The target was a Fic family protein from Gammaproteobacteria, and the binder was a 77-residue helical minibinder.

Target sequence: MCLKITKTNKGNFLSDHNGCSIIESQETLKQATPEANNYESAVLSYCMTPKNREQIQQHLGLKNREYFIKNILKPLIDASKLALTIPDKPTSPKQKFITVQTGQ

Starting binder sequence: SLYRILERYFKRELKRRGISKKQYNEIIDAGFNFLDAVEYGYPPEILLDDYEPENAKIALDLFKEFQRKVANGELSQ

Backbone model:
């Protein structure tokens, strides 16, 4: 049985999502709110093709940059659920984010 | 929020210097990305070559001044 991947904050753990081997529940159990779970799913869906920070934020309808980065974007990167196209410059204006979907 | 404080500070200083709207927008965007870099634990200097050199210089100088002023309580309103 496959499970939903939802994660928050730096305490997130890597998970195996595809193939339903284990419950990858740790990465979702760390969020404090259901709102964070909804945003995570939307981001991971949307970033199946590369998107920049502004595109992702606008896709979620969020106007507060700090809230978006601290509570949604950074946790997904820290959990290795989003990958960076320019890993050595995480905040580059040219940065794009792509969902990690394989080999979990 | 530091982002709102940063935006207000940069806009004020760039207007005082008569910076054109196009250049002004790039400098403010650089300021936001510098703040993001610090949040990620990176020095903002790693971003300098992603911007026009003159704009990067202005943005970094303003960002360092912004950081000093925030630390001193001069921009916390």
């Amino acid at each position: 049985m496959c499970l939903k991947i939802t994660k928050t904050n730096k305490g997130n753990f890597l998970s195996d999502h595809n193939g339903c081997s284990i419950i990858e529940s740790q990465e979702t159990l760390k969020q404090a709110t259901p709102e964070a779970n909804n945003y995570e799913s939307a981001v991971l869906s949307y970033c199946m093709t590369p998107k920049n920070r502004e595109q992702i934020q606008q896709h979620l309808g969020l106007k507060n940059r700090e809230y978006f980065i601290k509570n949604i974007l950074k946790p997904l990167i820290d959990a290795s659920k989003l990958a960076l196209t320019i890993p050595d410059k995480p905040t580059s204006p040219k940065q794009k984010f792509i969902t990690v979907q394989t080999g979990q | 929020s530091l982002y709102r404080i940063l935006e207000r500070y940069f806009k004020r200083e760039l207007k005082r210097r008569g910076i054109s709207k196009k250049q002004y927008n790039e400098i403010i965007d650089a300021g936001f990305n510098f703040l993001d870099a610090v949040e990620y634990g990176y020095p903002p200097e790693i971003l300098l070559d992603d911007y026009e050199p003159e704009n990067a210089k202005i943005a970094l100088d303003l960002f360092k001044e912004f950081q000093r002023k925030v630390a001193n309580g001069e921009l916390s309103q």

The site on the target had two parts: a helical surface carrying Arg65, Glu66, Lys70 and Lys74, and a loop containing Lys89, Pro90, Thr91, Ser92 and Pro93. The binder's second helix spanned both parts, its third helix lay along the loop, and its N-terminus met the helical surface. All structures and binding effects described here were computed, and none was measured.

## Round 1: Y40H

Binder Tyr40, which lay against target Lys74, Pro90 and Thr91, became histidine. The edit was predicted to be tolerated, with no clear gain, so the starting design remained the current lead. His40 kept only the Thr91 contact. The contacts did not explain why losing the other two cost so little, though one aromatic ring may have stood in for the other.

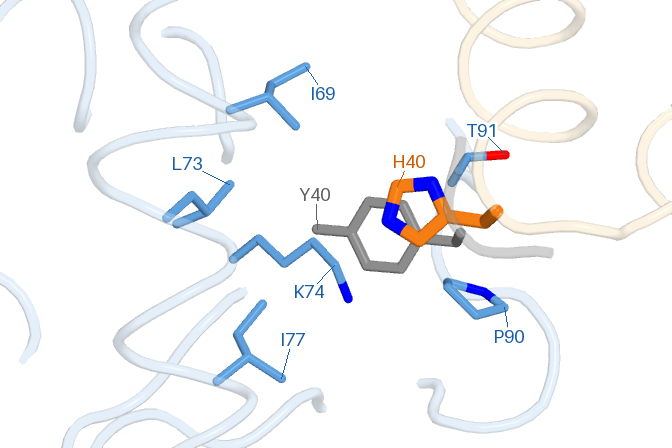
Y40H near target Lys74, Pro90 and Thr91, with the old side chain in gray, the new one in orange and target residues in blue. Only one of the repeated predictions is pictured each time, with dashes for its possible hydrogen bonds; the text counts only contacts that most of the models share.

## Round 2: E39Q, L47F, D50Q

Binder Glu39 had formed a salt bridge with target Lys70, and Leu47 had rested on target Thr91 and Ser92. Binder Asp50 had paired with target Lys89, hydrogen-bonded to Ser92 and touched Pro93. The calculation strongly disfavored the set, which was dropped. The variant could not be placed reliably on the target. Removing two charges that faced lysines was a plausible cause, as was the bulkier phenylalanine.

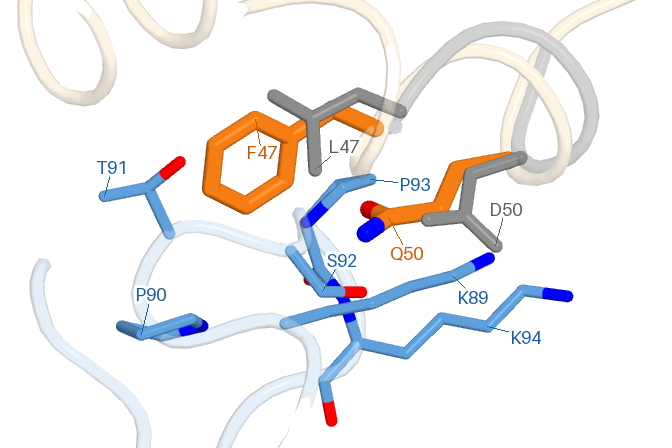
D50Q and L47F laid onto the earlier design's pose, beside the target loop from Lys89 to Lys94.

## Round 3: S1R, N33K, Y51D

In the binder, Ser1 had hydrogen-bonded to target Glu66, Asn33 had hydrogen-bonded to target Arg65 and Thr91, and Tyr51 had covered target Pro93. Together the edits were predicted to be severely damaging and were not kept. No dependable binding mode emerged. A lysine near target Arg65 may have been repelled, but its effect could not be separated from the others.

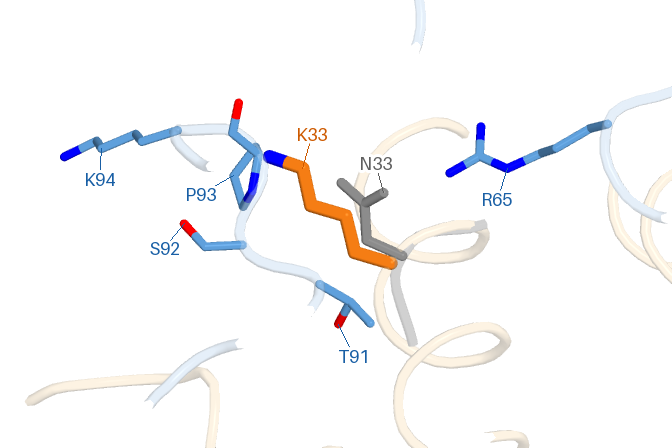
N33K superimposed on the earlier design's pose, near target Arg65 and Thr91.

## Round 4: I19V

Ile19, in a binder loop with no persistent target contact, was shortened to valine. This edit was favored by the calculation, and the variant became the current lead. Val19 made no lasting contact either, so the interface did not explain the gain; an effect within the binder's own fold was possible.

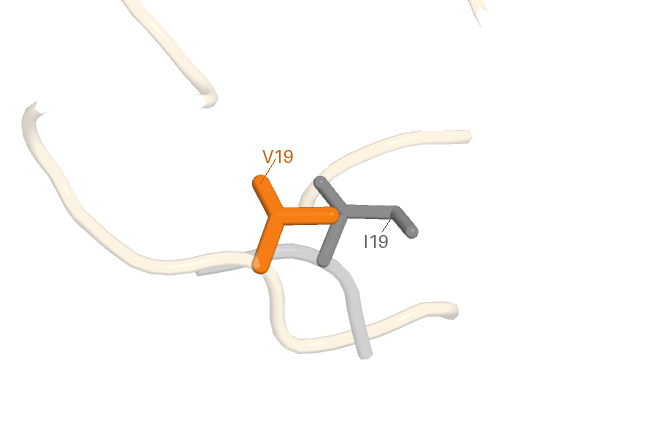
I19V, with no target residue close enough to be drawn.

## Round 5: S1Y, F32M, I46Q

In the current lead, Ser1 grazed target Glu66, Phe32 leaned on target Arg65, and Ile46 made a backbone hydrogen bond to target Lys89. The combination was heavily disfavored by the calculation and set aside. All three new residues retained those contacts, leaving the loss without an evident cause at the interface.

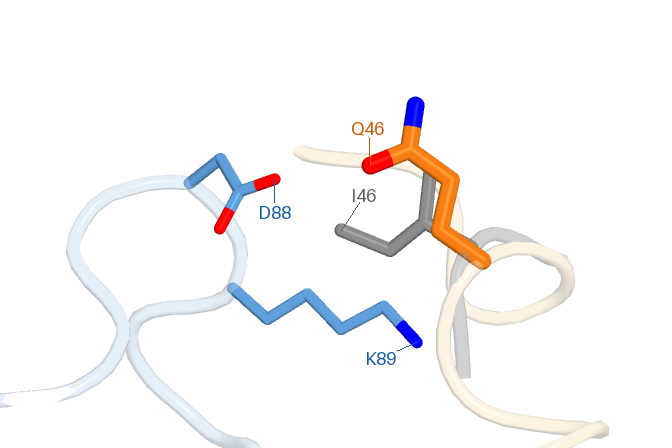
I46Q beside target Asp88 and Lys89.

## Round 6: A37E

Ala37, on the binder's second helix, had sat against target Thr91. Glutamate here was predicted to be highly damaging, and alanine stayed. Glu37 did gain hydrogen bonds to Thr91, including one to its backbone. They probably failed to repay the cost of stripping water from a charged group in a close-fitting spot.

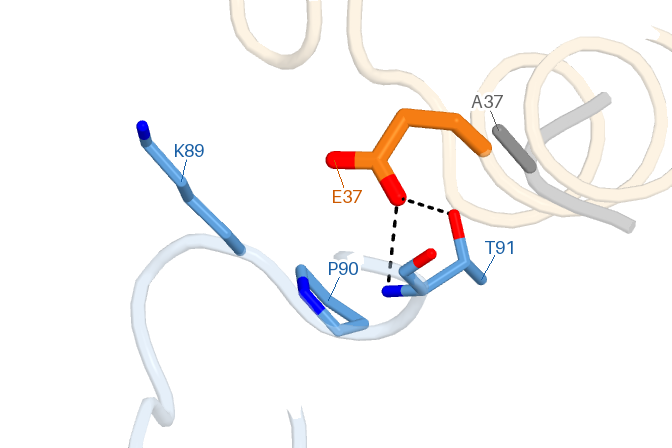
A37E next to target Lys89, Pro90 and Thr91.

## Round 7: Y51N

Asparagine replaced Tyr51, the binder loop residue lying on target Pro93. The calculation strongly disfavored the change, and it was discarded. The model no longer settled on a trustworthy complex. Aromatic rings stack well on proline, and a small amide likely could not supply that surface.

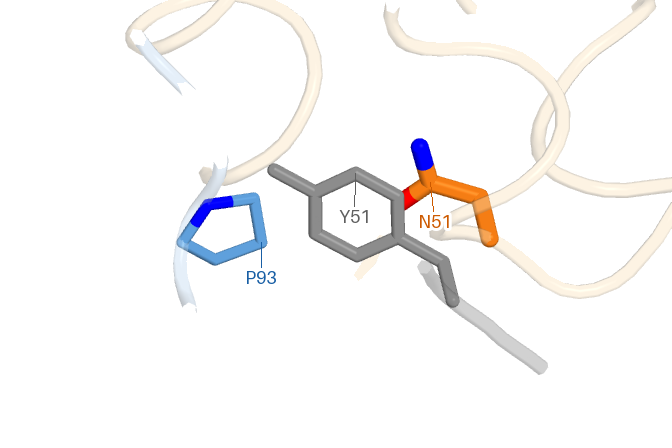
Y51N beside target Pro93.

## Round 8: D50T

This edit changed only Asp50, on the binder's third helix, which had engaged target Lys89, Ser92 and Pro93. It was predicted to be very damaging, so aspartate was retained. Thr50 still touched Pro93 but lost the Lys89 salt bridge and the Ser92 hydrogen bond, suggesting that the carboxylate was what mattered.

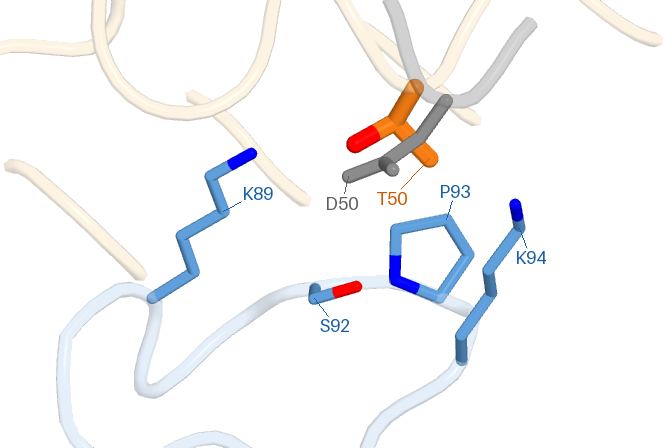
D50T among target Lys89, Ser92, Pro93 and Lys94.

## Round 9: I46Y, D49W, D50W

Three binder residues around target Lys89 became aromatic. Ile46 had held that lysine through a backbone hydrogen bond, and Asp49 and Asp50 through salt bridges. The variant was sharply disfavored by the calculation and went no further. Its position on the target was uncertain. Trading two acids for bulky rings probably removed charge pairing and crowded the target loop.

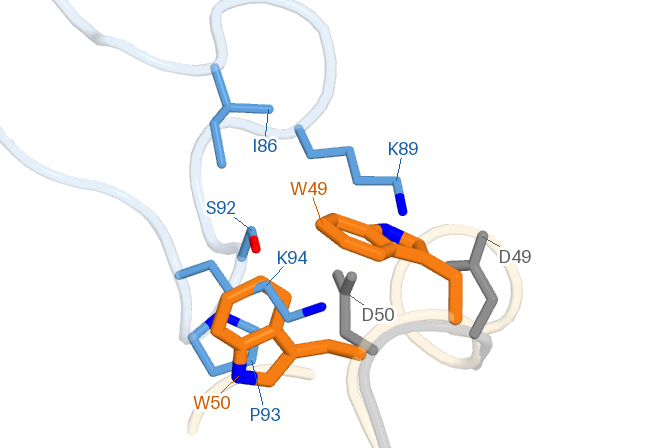
D50W and D49W laid onto the earlier design's pose, near target Lys89, Ser92, Pro93 and Lys94.

## Round 10: L47T

Binder Leu47, which in the current lead nestled against target Lys89 and Ser92, became threonine. The swap was predicted to be severely damaging, and leucine stayed. Thr47 touched target Ser92 and Pro93 instead, while binder Asn33 lost its backbone hydrogen bond to target Thr91. The shorter, more polar side chain may have changed how the target loop was seated.

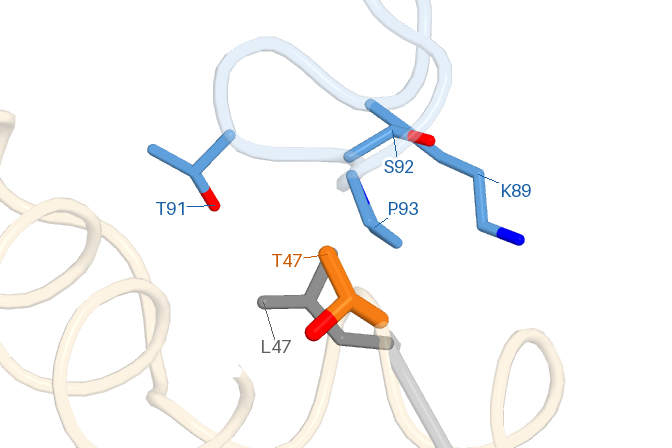
L47T against target Lys89, Thr91, Ser92 and Pro93.

## Round 11: D29Q, N33F, D36N

These edits ran along the binder's second helix. Asp29 had brushed target Arg65 and Pro93, Asn33 had hydrogen-bonded to Arg65 and Thr91, and Asp36 had formed a salt bridge with Arg65 while touching Thr91. The calculation disfavored the trio by a wide margin, and it was dropped. No reliable placement was obtained, plausibly because target Arg65 lost several polar partners at once.

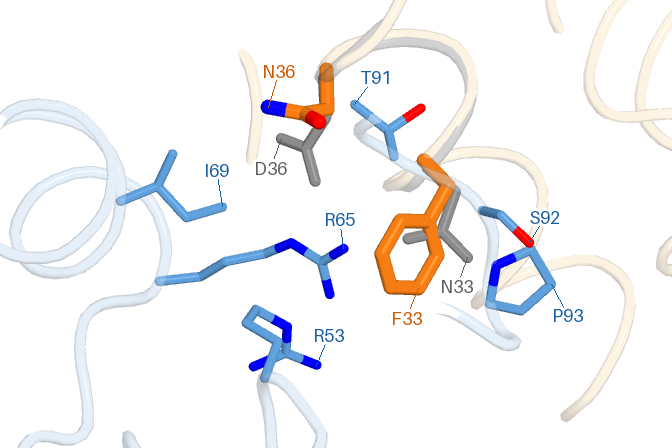
N33F and D36N overlaid on the earlier design's pose, near target Arg65, Ile69 and Thr91.

## Round 12: Y9F, F32L, D36E

Binder Tyr9 had made no consistent target contact, Phe32 had rested on target Arg65, and Asp36 had paired with that arginine and touched target Thr91. The set was predicted to be advantageous and joined I19V in the current lead.

Phe9 remained without a steady contact, and Leu32 still lay on Arg65. Glu36 kept both of aspartate's contacts and also reached target Ile69. Elsewhere, binder Asp29 gained a salt bridge to Arg65, binder Tyr3 shifted from Arg65 to target Lys70, and binder Ala37 eased away from Thr91. Better charge pairing around the arginine may have helped, but no single edit could be credited.

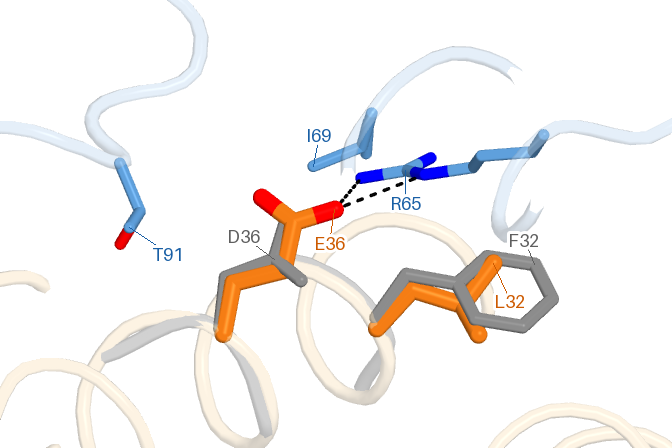
D36E and F32L near target Arg65, Ile69 and Thr91, with the old binder laid onto the new pose.

## Round 13: Y40W

Binder Tyr40, now touching target Lys74 and Pro90, was enlarged to tryptophan. The calculation favored the edit, and it was carried into the current lead. Trp40 kept both contacts and added target Ile77 and Thr91. The broad indole probably bridged the target's helix and loop more fully, outweighing lost contacts between binder Tyr3 and target Lys70 and between binder Leu47 and target Lys89.

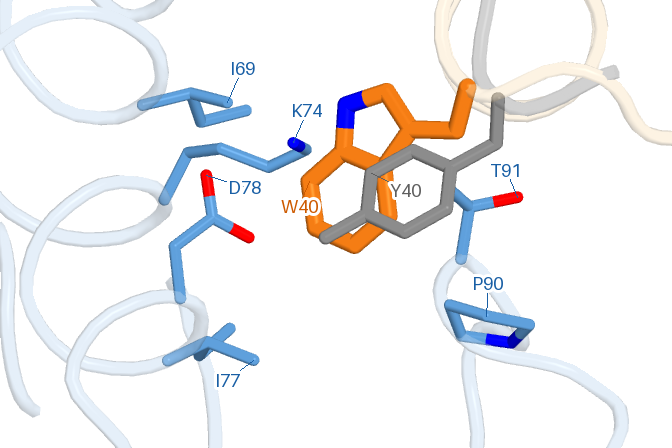
Y40W among target Lys74, Ile77, Pro90 and Thr91.

## Round 14: A37V

Binder Ala37, by now only skimming target Thr91, became valine. The change was predicted to be neutral and was not adopted. Val37 made firmer contact with Thr91, but binder Trp40 lost its own contact there, and binder Ile46 lost its backbone hydrogen bond to target Lys89. The gain and losses appeared to cancel.

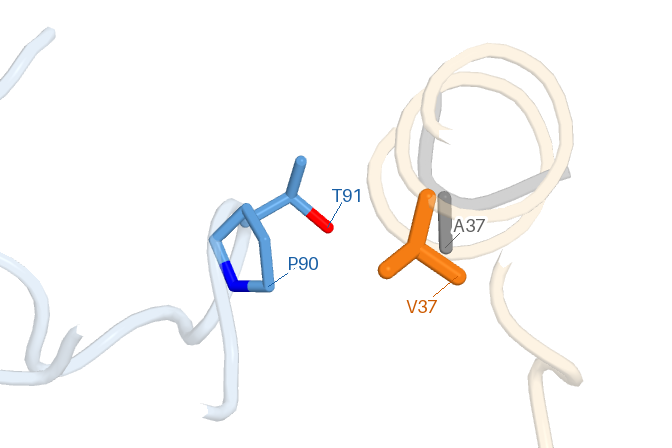
A37V beside target Pro90 and Thr91.

## Round 15: W40N

Asparagine replaced binder Trp40, which had spanned target Lys74, Ile77, Pro90 and Thr91. This was disfavored by the calculation, so tryptophan stayed. Asn40 made only glancing contact with Lys74 and Thr91, and the salt bridge from binder Glu36 to target Arg65 disappeared. The amide was likely too small and polar to cover this patch.

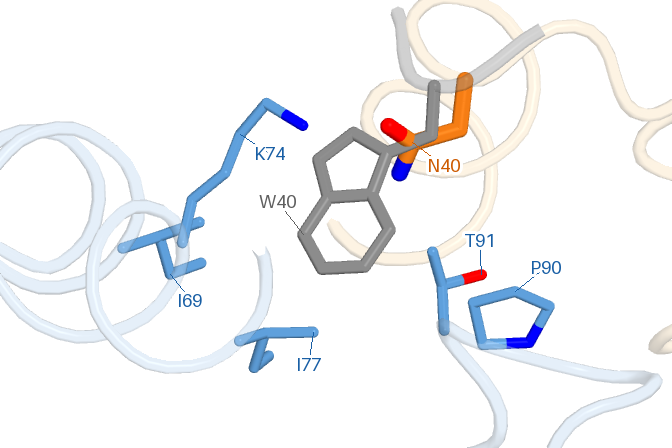
W40N near target Lys74, Ile77, Pro90 and Thr91.

## Round 16: W40M

The same tryptophan, lying across the target's helix and loop, was changed to methionine. The edit was predicted to be damaging and was not kept. Met40 reached only target Pro90, which suggested that a flexible nonpolar chain could not replace a wide, flat ring.

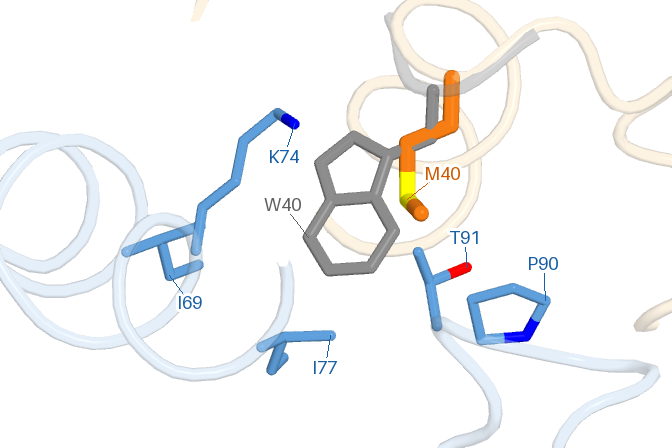
W40M with target Lys74, Ile77, Pro90 and Thr91.

## Round 17: Y3I

Tyr3, on the binder's first helix, had lain across target Arg65 and Glu66. The calculation disfavored isoleucine here, leaving the current lead unchanged. Ile3 touched only Glu66, and binder Asp50 no longer pressed against target Lys94. The tyrosine ring may have offered the arginine a flat face that a branched chain lacked.

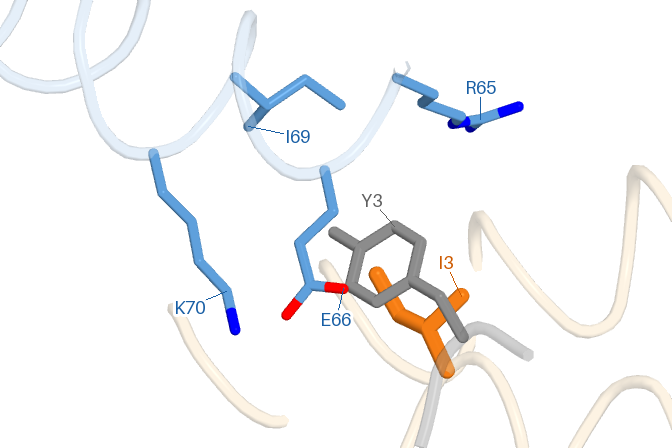
Y3I near target Arg65, Glu66, Ile69 and Lys70.

## The resulting design

The best design came from round 13 and carried Y9F, I19V, F32L, D36E and Y40W. It was strongly favored over the start by the calculation, and its interface was predicted with confidence.

Final binder sequence: SLYRILERFFKRELKRRGVSKKQYNEIIDAGLNFLEAVEWGYPPEILLDDYEPENAKIALDLFKEFQRKVANGELSQ

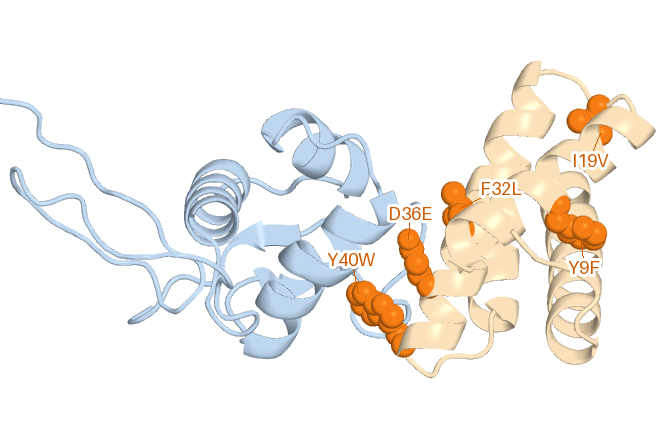
The whole final complex, with the target in pale blue, the binder in pale orange and side chains that differ from the start as orange spheres.

## What the target wanted

The predictions favored acidic binder residues facing the target's basic ones: Asp29 and Glu36 at Arg65, Glu39 at Lys70, and Asp49 and Asp50 at Lys89. Binder Asp50, which also reached target Ser92 and Lys94, had the clearest support, since it alone was neutralized in a single edit. Binder Asn33 linked target Arg65 and Thr91 through hydrogen bonds.

They also favored aromatic rings at three binder positions: tryptophan at 40 across target Lys74, Ile77, Pro90 and Thr91, tyrosine at 51 on target Pro93, and tyrosine at 3 on target Arg65 and Glu66. Against the target loop, binder position 47 was better served by leucine than threonine, and position 37 by a small nonpolar residue, alanine or valine.

The changes to avoid, by these predictions, were removing the carboxylate at 50, placing one at 37, putting a short polar residue at 47, and giving up the rings at 3, 40 or 51. Combined edits that stripped the acidic and polar partners from target Arg65 or Lys89 were also strongly disfavored.